Researcher: This site on a bacterial N-acetyltransferase mixes hydrophobic side chains with exposed backbone and scattered charges. A nanobody has to cover the oily parts without stranding polar groups away from water.

The target sequence is: MRMRKPPPLTSDSMSNPSSGHPVVLNEDKRRFEANVDGSLAVAEFIKTKDKLILTHTEVPPALSGKGIASLLAKTALQYARSSGLRVMPLCPFMAGYMARHPEWESLLVPGINVA

The starting nanobody is: EVQLVESGGGLVKPGGSLRLSCAASGFIFSRNNMAWFRQAPGKEREFVSAIFSGGGTDYADSVKGRFTISRDNAKNSLYLQMNSLRAEDTAVYYCAAMTLPDGDGARSYWGQGTLVTVSS

Folding the sequences together gives this model.
């Protein structure tokens, strides 16, 4: 039996299908995962009762320049919005992503400026 | 090589104060977001405070009004001023840096921790 990629939106917080690569939330490891051609890219977080704290983003060199880190970022932000969480982008990539995509600004923890 | 070295922990009575320091090296300190986390025995590591490279700060609800995060970019140092300490503040405190690796993404680095004990 072939294992199929999960559909991009099995829950309300899932990925934007325009990329074609599904992102999976791994609750046990507290990270979003994208498996692309056998290589794993991740965005790690710490979740509090009211915040999604984005701490670590890692994309293997083989996947560099393919928009995978941006896909992880978008998925994490969609999850935070649907979950009623504010976002603290400690990870500089995530901070940079939010600066470039001001439509997400309202999710920022108050007092944090990414611009 | 990134290095983060915490200091300033110790034993203090409830209501007392301590100032933690974190000496950083191996990256461009002023360009990086910095944070304090803590871990009490038998508990998960929890967020304490963050300071962004642009100067914004945030605090866990449990420490707001009592703790102040600051940084000195000239000394590559991060600080946590802890006032009005309580028994529940007893923990190992960790300095964390979030820096860009080569390519996409960012990597987190953690210091060894410094123990704060608040006890009569």
């Amino acid at each position: 039996m072939r294992m199929r990629k999960p559909p991009p939106l099995t829950s309300d917080s899932m990925s934007n299908p325009s990329s074609g690569h599904p992102v999976v939330l791994n609750e046990d490891k507290r990270r979003f995962e994208a498996n692309v051609d056998g290589s794993l890219a991740v965005a790690e977080f710490i979740k509090t009762k009211d915040k999604l704290i984005l701490t670590h983003t890692e994309v293997p060199p083989a996947l560099s320049g393919k928009g995978i880190a941006s896909l992880l970022a978008k998925t994490a932000l969609q999850y935070a919005r649907s979950s009623g969480l504010r976002v603290m982008p400690l990870c500089p990539f995530m901070a940079g992503y939010m600066a470039r995509h001001p439509e997400w600004e309202s999710l920022l923890v108050p007092g944090i400026n990414v611009a | 090589e990134v290095q983060l070295v915490e200091s300033g922990g110790g034993l203090v009575k409830p209501g007392g104060s301590l100032r933690l320091s974190c000496a950083a090296s191996g990256f461009i300190f002023s360009r990086n977001n910095m944070a304090w986390f803590r871990q009490a025995p038998g508990k998960e590591r929890e967020f304490v405070s963050a300071i962004f490279s642009g100067g914004g700060t945030d605090y866990a609800d449990s420490v707001k009004g009592r703790f102040t995060i600051s940084r000195d970019n000239a000394k590559n140092s991060l600080y946590l001023q802890m006032n009005s300490l309580r028994a529940e503040d007893t923990a190992v405190y960790y300095c964390a840096a979030m820096t860009l690796p080569d390519g996409d993404g960012a990597r987190s680095y953690w210091g060894q921790g410094t123990l704060v004990t608040v006890s009569s």

Numbering runs sequentially along each chain, with no antibody scheme. How do the two meet?

Modeller: The structures are computer models, and every effect on binding is predicted from them rather than measured. The binder's CDR2 and framework cover target Met88 and Leu90, with CDR2 also reaching the target loop around Ile112. CDR3 follows the target strand from Thr55 to Thr57 and meets the helix bearing Pro92 and Phe93. Each step mutates the parent, the best binder so far.

Researcher: In CDR3, Met98 rests against target Thr55, Leu90 and Pro92. What does Met98Leu do?

Modeller: It is predicted to weaken binding greatly, and the variant has no reliable placement. Leucine is also hydrophobic, so the position probably depends on shape as well as oiliness.

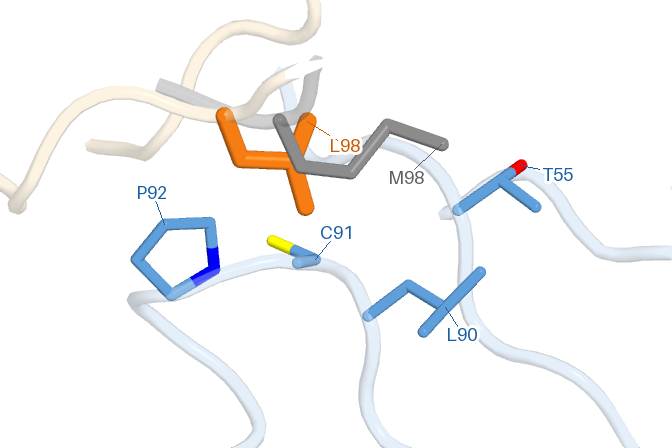
Met98Leu near target Thr55, Leu90 and Pro92, with the old side chain gray, the new one orange and target residues blue. In every panel, a dashed line is a polar contact in that particular model; the discussion ignores those that don't recur across predictions.

Researcher: What about Gly56Tyr with Ser108Asn? The CDR2 glycine grazes target Gly111 and Ile112, and the CDR3 serine's backbone hydrogen-bonds to target His56.

Modeller: The pair ranks worse. Tyr56 lies against both loop residues and Asn108 bonds to target His56 and the Thr55 backbone, but binder Phe47 loses target Met88 and binder Arg107 loses target His56. The new contacts may come at the expense of the existing fit.

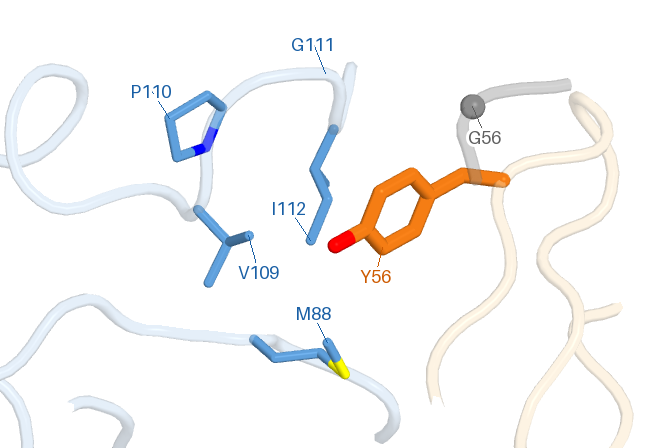
Gly56Tyr beside target Gly111 and Ile112.

Researcher: Take Asp58Tyr, Met98Leu and Ala106Thr together. Asp58 in CDR2 forms a salt bridge with target Lys51 and touches Met88 and Val109. Ala106 in CDR3 bonds through its backbone to target His56 and Thr57, and touches Cys91 and Pro92.

Modeller: That is a large predicted loss, with no trustworthy pose. Tyrosine cannot keep the salt bridge, but Met98Leu is already damaging alone, so the other mutations cannot be judged.

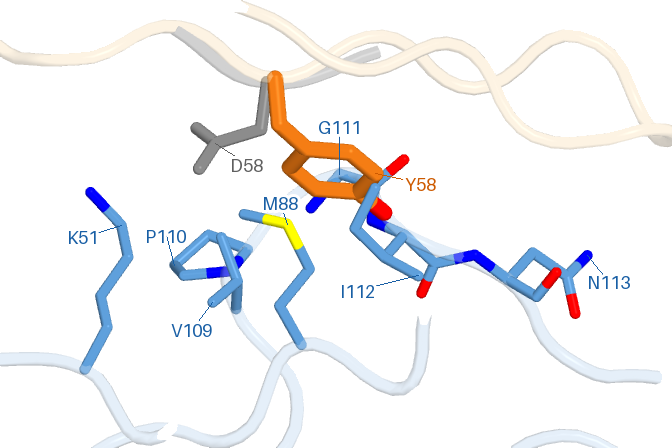
Asp58Tyr, overlaid on the parent's pose, near target Lys51, Met88 and Val109.

Researcher: And Ala50Tyr, Gly105Asp and Arg107Thr? Ala50 in CDR2 just reaches target Met88 and Leu90. In CDR3, Gly105 skims target Thr57 and Phe93, while Arg107 leans on target His56.

Modeller: Predicted affinity falls sharply, and the complex is too uncertain to read. Enlarging two small residues at the interface could cause crowding, though no single cause is isolated.

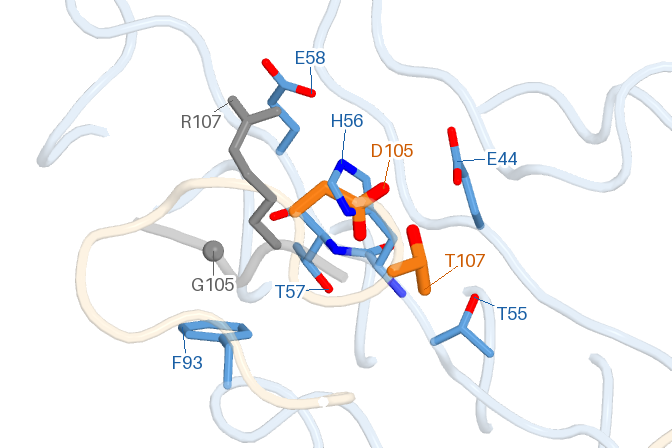
Arg107Thr and Gly105Asp, overlaid on the parent's pose, near target His56, Thr57, Glu58 and Phe93.

Researcher: Suppose only that arginine on target His56 changes, as Arg107Asp.

Modeller: It ranks worse. The shorter aspartate hardly reaches the histidine, and its negative charge may be unwelcome near target Glu58.

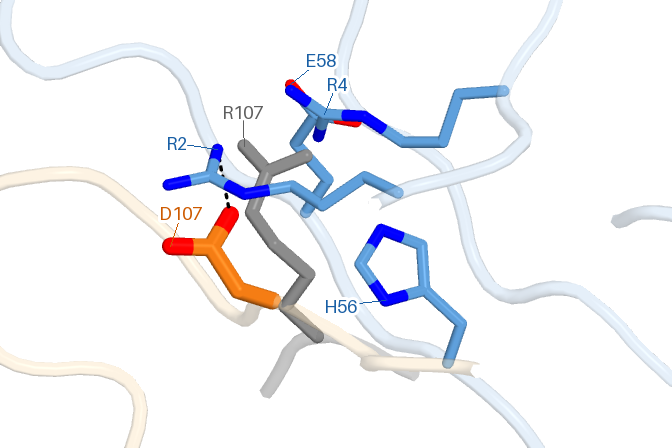
Arg107Asp with target Arg2, Arg4, His56 and Glu58.

Researcher: How does Gly56Ser fare, at the glycine that grazes target Gly111 and Ile112?

Modeller: It is predicted to strengthen binding and becomes the parent. Ser56 settles against target Ile112, and the backbone of binder Tyr59 gains a hydrogen bond to target Lys51. A small side chain seems to fill the gap without displacing its neighbours.

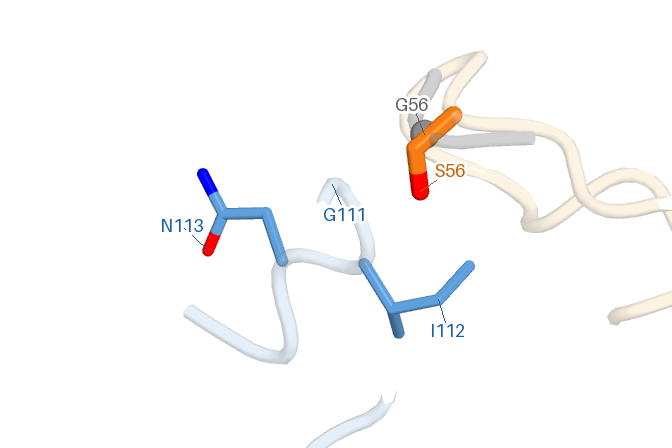
Gly56Ser beside target Gly111, Ile112 and Asn113.

Researcher: With that serine now on target Ile112, what does Ser56His do?

Modeller: It brings a large predicted loss. Histidine contacts target Gly111 and Ile112, but binder Asp58 loses target Val109, and the bond from binder Tyr59 disappears. The ring probably pushes the adjoining part of CDR2 out of position.

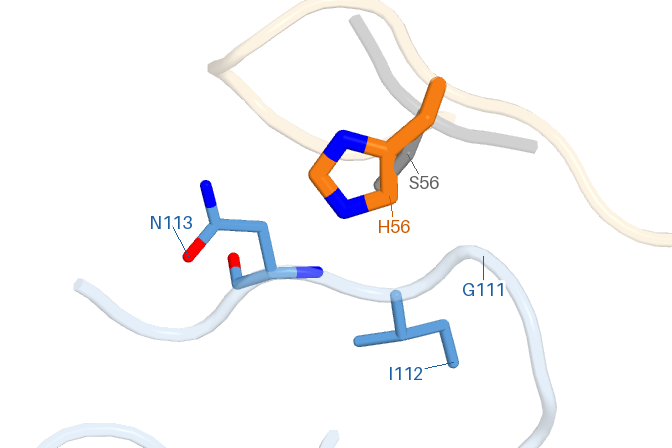
Ser56His beside target Gly111, Ile112 and Asn113.

Researcher: Consider Phe52Val with Gly105Lys. Phe52 in CDR2 spans target Met88, Pro89, Leu90 and Ile112, while the glycine skims target Thr57 and Phe93.

Modeller: This step ranks far worse. Val52 keeps only target Ile112, and Lys105 meets target Glu58. Binder Ser56 trades its packing for a bond to the target Gly111 backbone, while binder Asn33 and Tyr59 lose their hydrogen bonds. Uncovering the hydrophobic patch is a plausible cause, although the lysine may contribute.

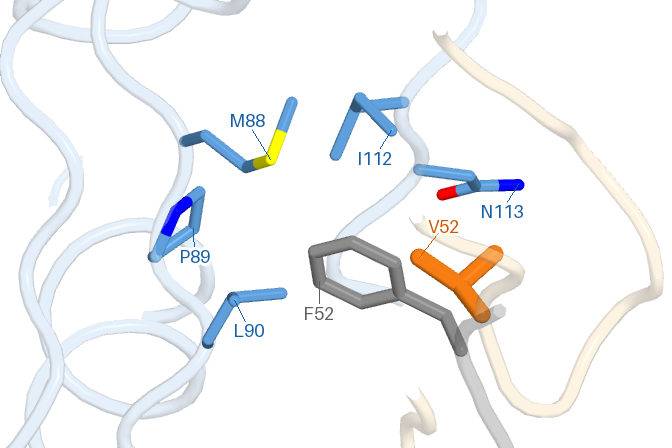
Phe52Val with target Met88, Pro89, Leu90 and Ile112.

Researcher: What about Ala50Ser and Ala106Gly? The first alanine lightly touches target Met88 and Leu90. The second sits on target Pro92 and shares a backbone hydrogen bond with Thr57.

Modeller: Predicted affinity falls. Ser50 contacts target Leu90, and the Gly106 backbone bonds to target His56 and Thr57. However, its Pro92 contact is gone, and binder Asp58 loses target Val109. The methyl group of Ala106 may provide packing that an extra hydrogen bond cannot replace.

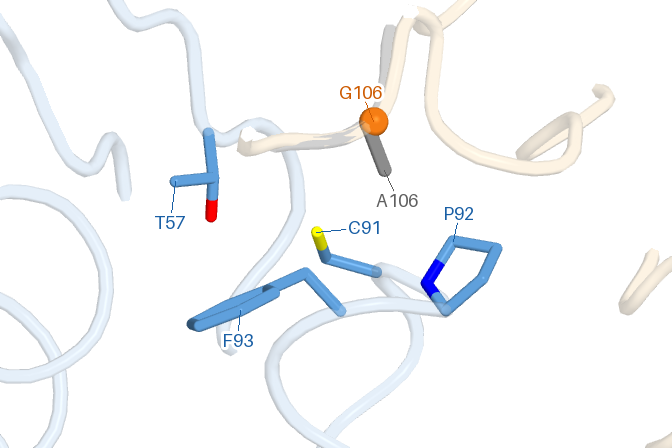
Ala106Gly near target Thr57, Cys91 and Pro92.

Researcher: And Thr99Lys with Gly105His in CDR3? Both old residues make only glancing contact, the threonine with target Pro92 and the glycine with target Thr57 and Phe93.

Modeller: Together they are predicted to weaken binding substantially. Lys99 remains peripheral and His105 bonds to the target Val59 backbone, but binder Ala106 comes off target Pro92. That suggests a shifted loop, which either mutation could cause.

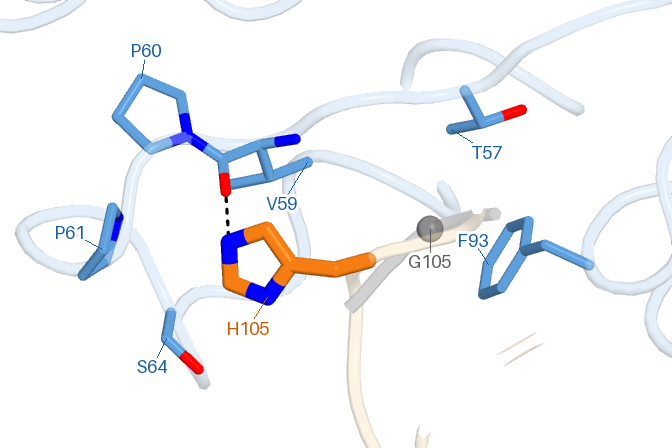
Gly105His near target Thr57, Val59 and Phe93.

Researcher: Asn33 in CDR1 hydrogen-bonds to the target Leu90 backbone, and binder Met98 now touches target Thr55, Leu90, Cys91 and Pro92. What follows from Asn33Thr with Met98His?

Modeller: A large predicted loss, without a dependable pose. Threonine may be too short for that bond, and histidine too polar for the methionine's surroundings, but their effects cannot be separated.

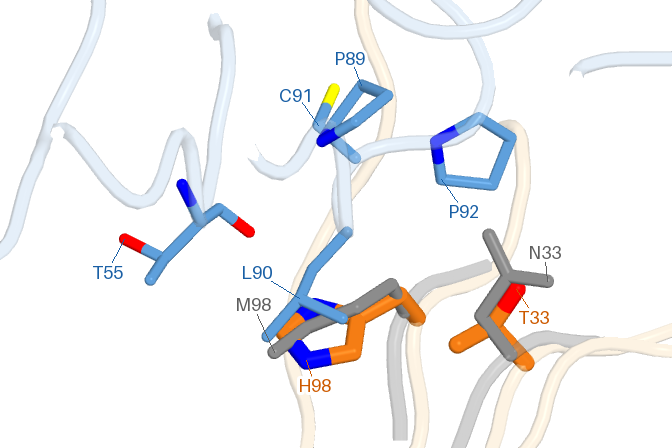
Met98His and Asn33Thr near target Thr55, Leu90 and Pro92.

Researcher: How about Phe52Trp, changing the ring that covers target Met88, Pro89, Leu90 and Ile112?

Modeller: It ranks far worse, and no convincing arrangement emerges. Aromatic character alone is apparently insufficient: the space probably fits phenylalanine too closely to accept a double ring.

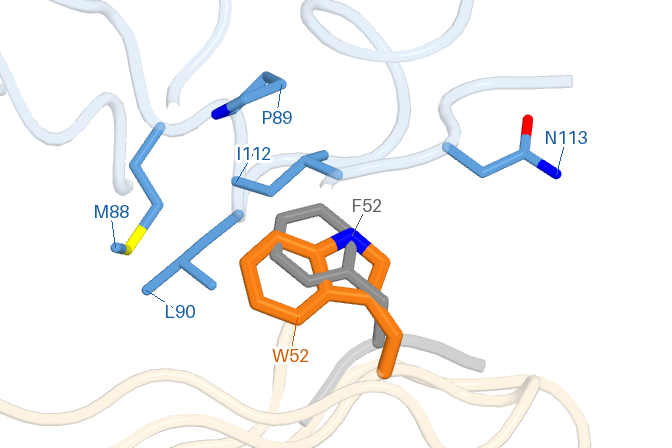
Phe52Trp with target Met88, Pro89, Leu90 and Ile112.

Researcher: Take Gly105Ser with Ala106Leu. The glycine lies near target Thr57 and Phe93, and the alanine holds target Thr57 and Pro92.

Modeller: Predicted affinity drops steeply. Ser105 brushes target Val59, while Leu106 lies against target Thr57 and Phe93 and bonds to His56. Binder Ser108 gains a bond to target Thr55, but binder Asp104 loses target Val59 and Gly65. The added bulk seems to reseat CDR3.

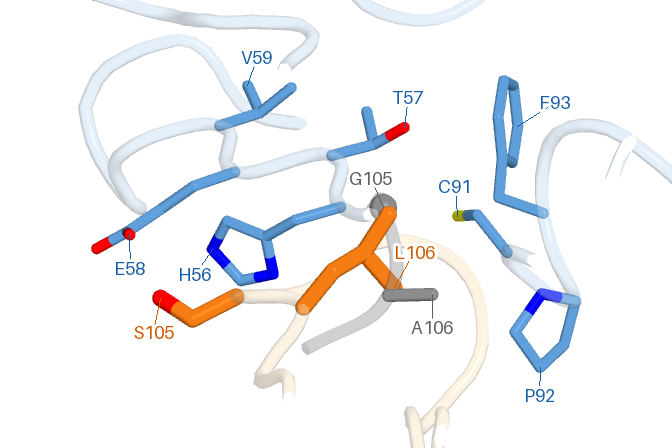
Ala106Leu and Gly105Ser near target His56, Thr57, Val59 and Phe93.

Researcher: What of Ser56Lys, Tyr59Arg and Leu100Phe? The serine rests on target Ile112, the tyrosine's backbone bonds to target Lys51, and the CDR3 leucine grazes target Pro92.

Modeller: The combination ranks worse. Arg59 keeps the backbone bond and Phe100 covers target Pro92 and Phe93, but Lys56 only skims the target loop. This fits a preference for a small residue at binder position 56, without isolating it.

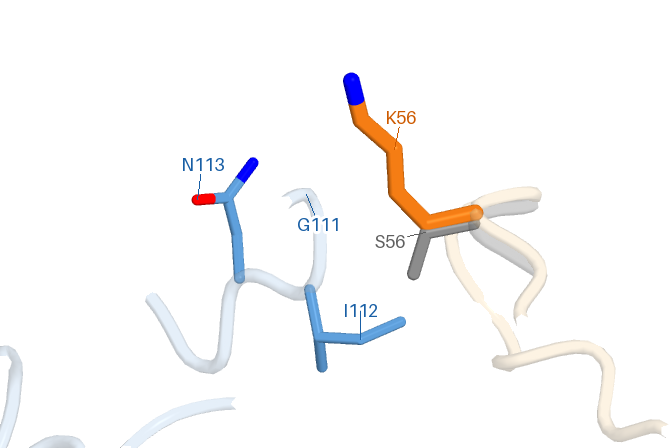
Ser56Lys beside target Gly111, Ile112 and Asn113.

Researcher: And Gly54Asn with Asp104Glu? Gly54 in CDR2 has no steady partner. Asp104 in CDR3 touches target Val59 and Ser64 and bonds to the Gly65 backbone.

Modeller: That is a predicted gain, and both mutations carry forward. Asn54 hydrogen-bonds to the target Asn113 backbone, while Glu104 keeps only target Val59. An amide suits exposed loop backbone, so the new bond may help, though either mutation could be responsible.

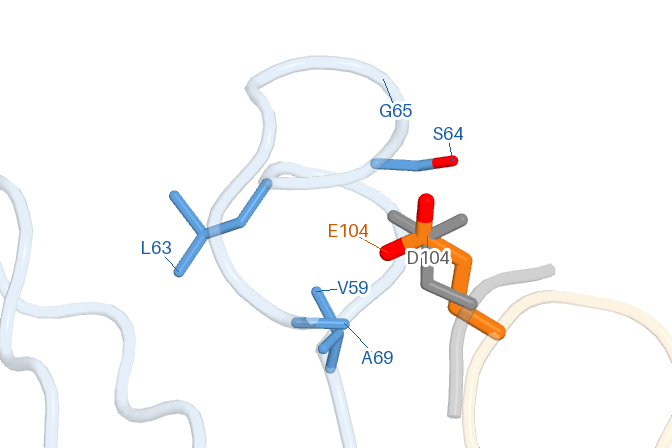
Asp104Glu near target Val59, Ser64 and Gly65.

Researcher: In this parent, Met98 touches target Thr55 and Leu90, and the Ser108 backbone bonds to target His56. What do Met98Phe and Ser108Pro do?

Modeller: Predicted affinity rises, making this the parent. Phe98 keeps the same partners and Pro108 rests on target His56. Binder Phe37 loses target Leu90, and binder Ala106 loses its bond to target Thr57, so the contacts do not readily explain the gain. The flat ring might fill the space better, or proline might stiffen CDR3.

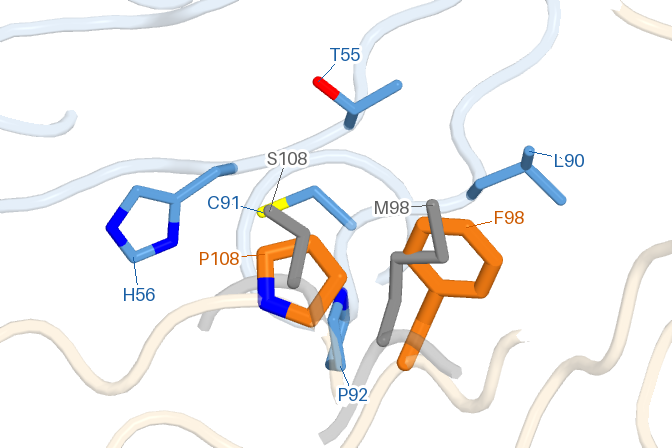
Met98Phe and Ser108Pro near target Thr55, His56 and Leu90.

Researcher: Binder Thr99 grazes target Pro92, and binder Leu100 lies against it. How about Thr99Val with Leu100Arg?

Modeller: Predicted binding is about the same, so the parent stays. Both contacts persist, perhaps because arginine's hydrocarbon stem can stand in for leucine.

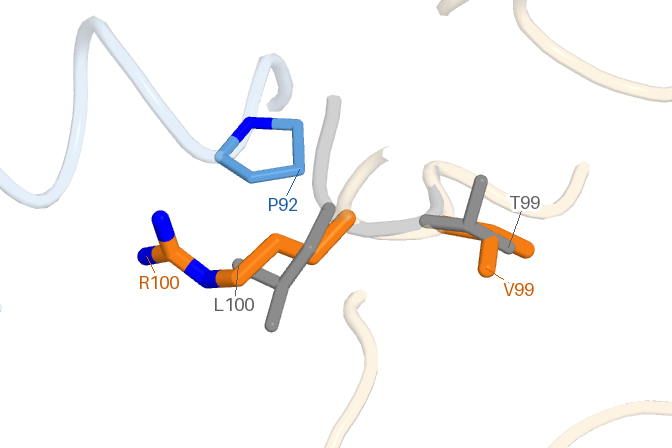
Leu100Arg and Thr99Val beside target Pro92.

Researcher: What does Gly105Asn do alone? The glycine now brushes target His56, Thr57 and Glu58.

Modeller: It ranks about level and is not kept. The asparagine finds no lasting partner, so it appears to be tolerated without contributing.

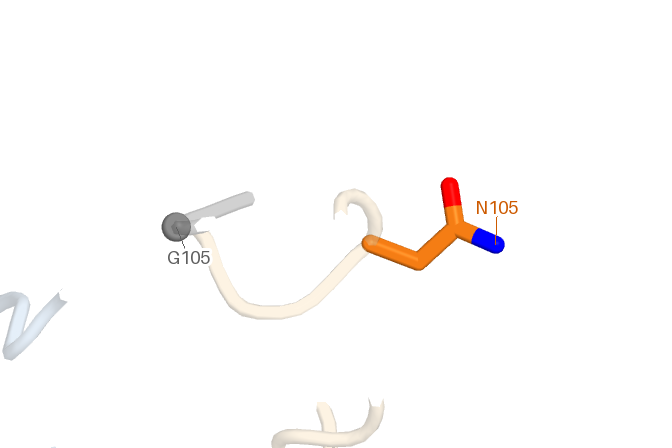
Gly105Asn, with the parent overlaid on the new pose and no target residue close enough to draw.

Researcher: And Arg31Ile, Pro101Ile and Gly105Asn together? Arg31 in CDR1 has no steady contact, Pro101 in CDR3 rests on target Pro92, and the glycine brushes the same strand.

Modeller: They are predicted to strengthen binding, and all three are kept. Neither isoleucine holds the target, but Asn105 now touches target Glu58 and Val59 and bonds to the latter's backbone. Binder Glu104 gains contact with target Val59 and a bond to Ser64. Binder Phe37 regains target Leu90, while binder Ala106 loses its bond to target His56. Since Gly105Asn alone is neutral, the other mutations may reposition the loop so that it can engage.

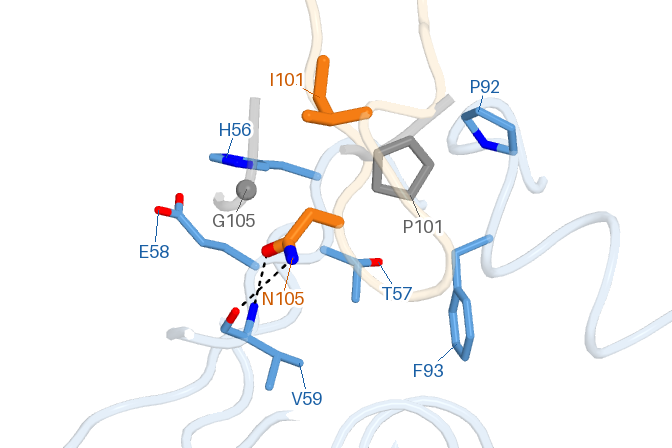
Gly105Asn and Pro101Ile near target Glu58, Val59 and Pro92.

Researcher: Which design ranks best overall?

Modeller: That one, with a large predicted gain over the start and a confidently modelled interface. It carries Arg31Ile, Gly54Asn, Gly56Ser, Met98Phe, Pro101Ile, Asp104Glu, Gly105Asn and Ser108Pro.

Its sequence is: EVQLVESGGGLVKPGGSLRLSCAASGFIFSINNMAWFRQAPGKEREFVSAIFSNGSTDYADSVKGRFTISRDNAKNSLYLQMNSLRAEDTAVYYCAAFTLIDGENARPYWGQGTLVTVSS

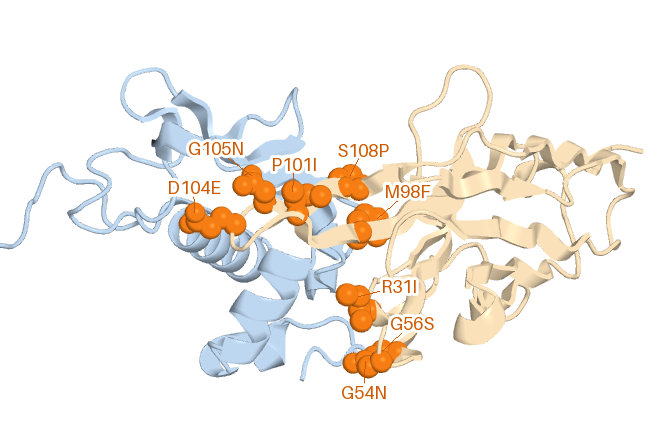
The final complex, with the target pale blue, the binder pale orange and side chains that differ from the start as orange spheres.

Researcher: So what does this target want from a binder?

Modeller: The predictions favor closely fitted hydrophobic side chains around target Leu90: phenylalanine at binder position 52, and phenylalanine or methionine at 98. Around them, they favor compact polar residues that meet target backbone, as binder Asn33, Asn54, Ser56 and, in a suitable loop, Asn105 do. The best design also keeps binder Ala106 on target Pro92, and binder Arg107 and Pro108 on target His56. Salt bridges from binder Glu44 and Asp58 to target Arg30 and Lys51 remain, though neither is tested alone.

The predictions disfavor tryptophan at binder position 52, histidine at 56, leucine at 98 and aspartate at 107. Combined mutations suggest, less firmly, avoiding a smaller residue at 52, other bulky residues at 56, or a change of size at 106. New contacts often fail to improve predicted binding when they displace existing ones.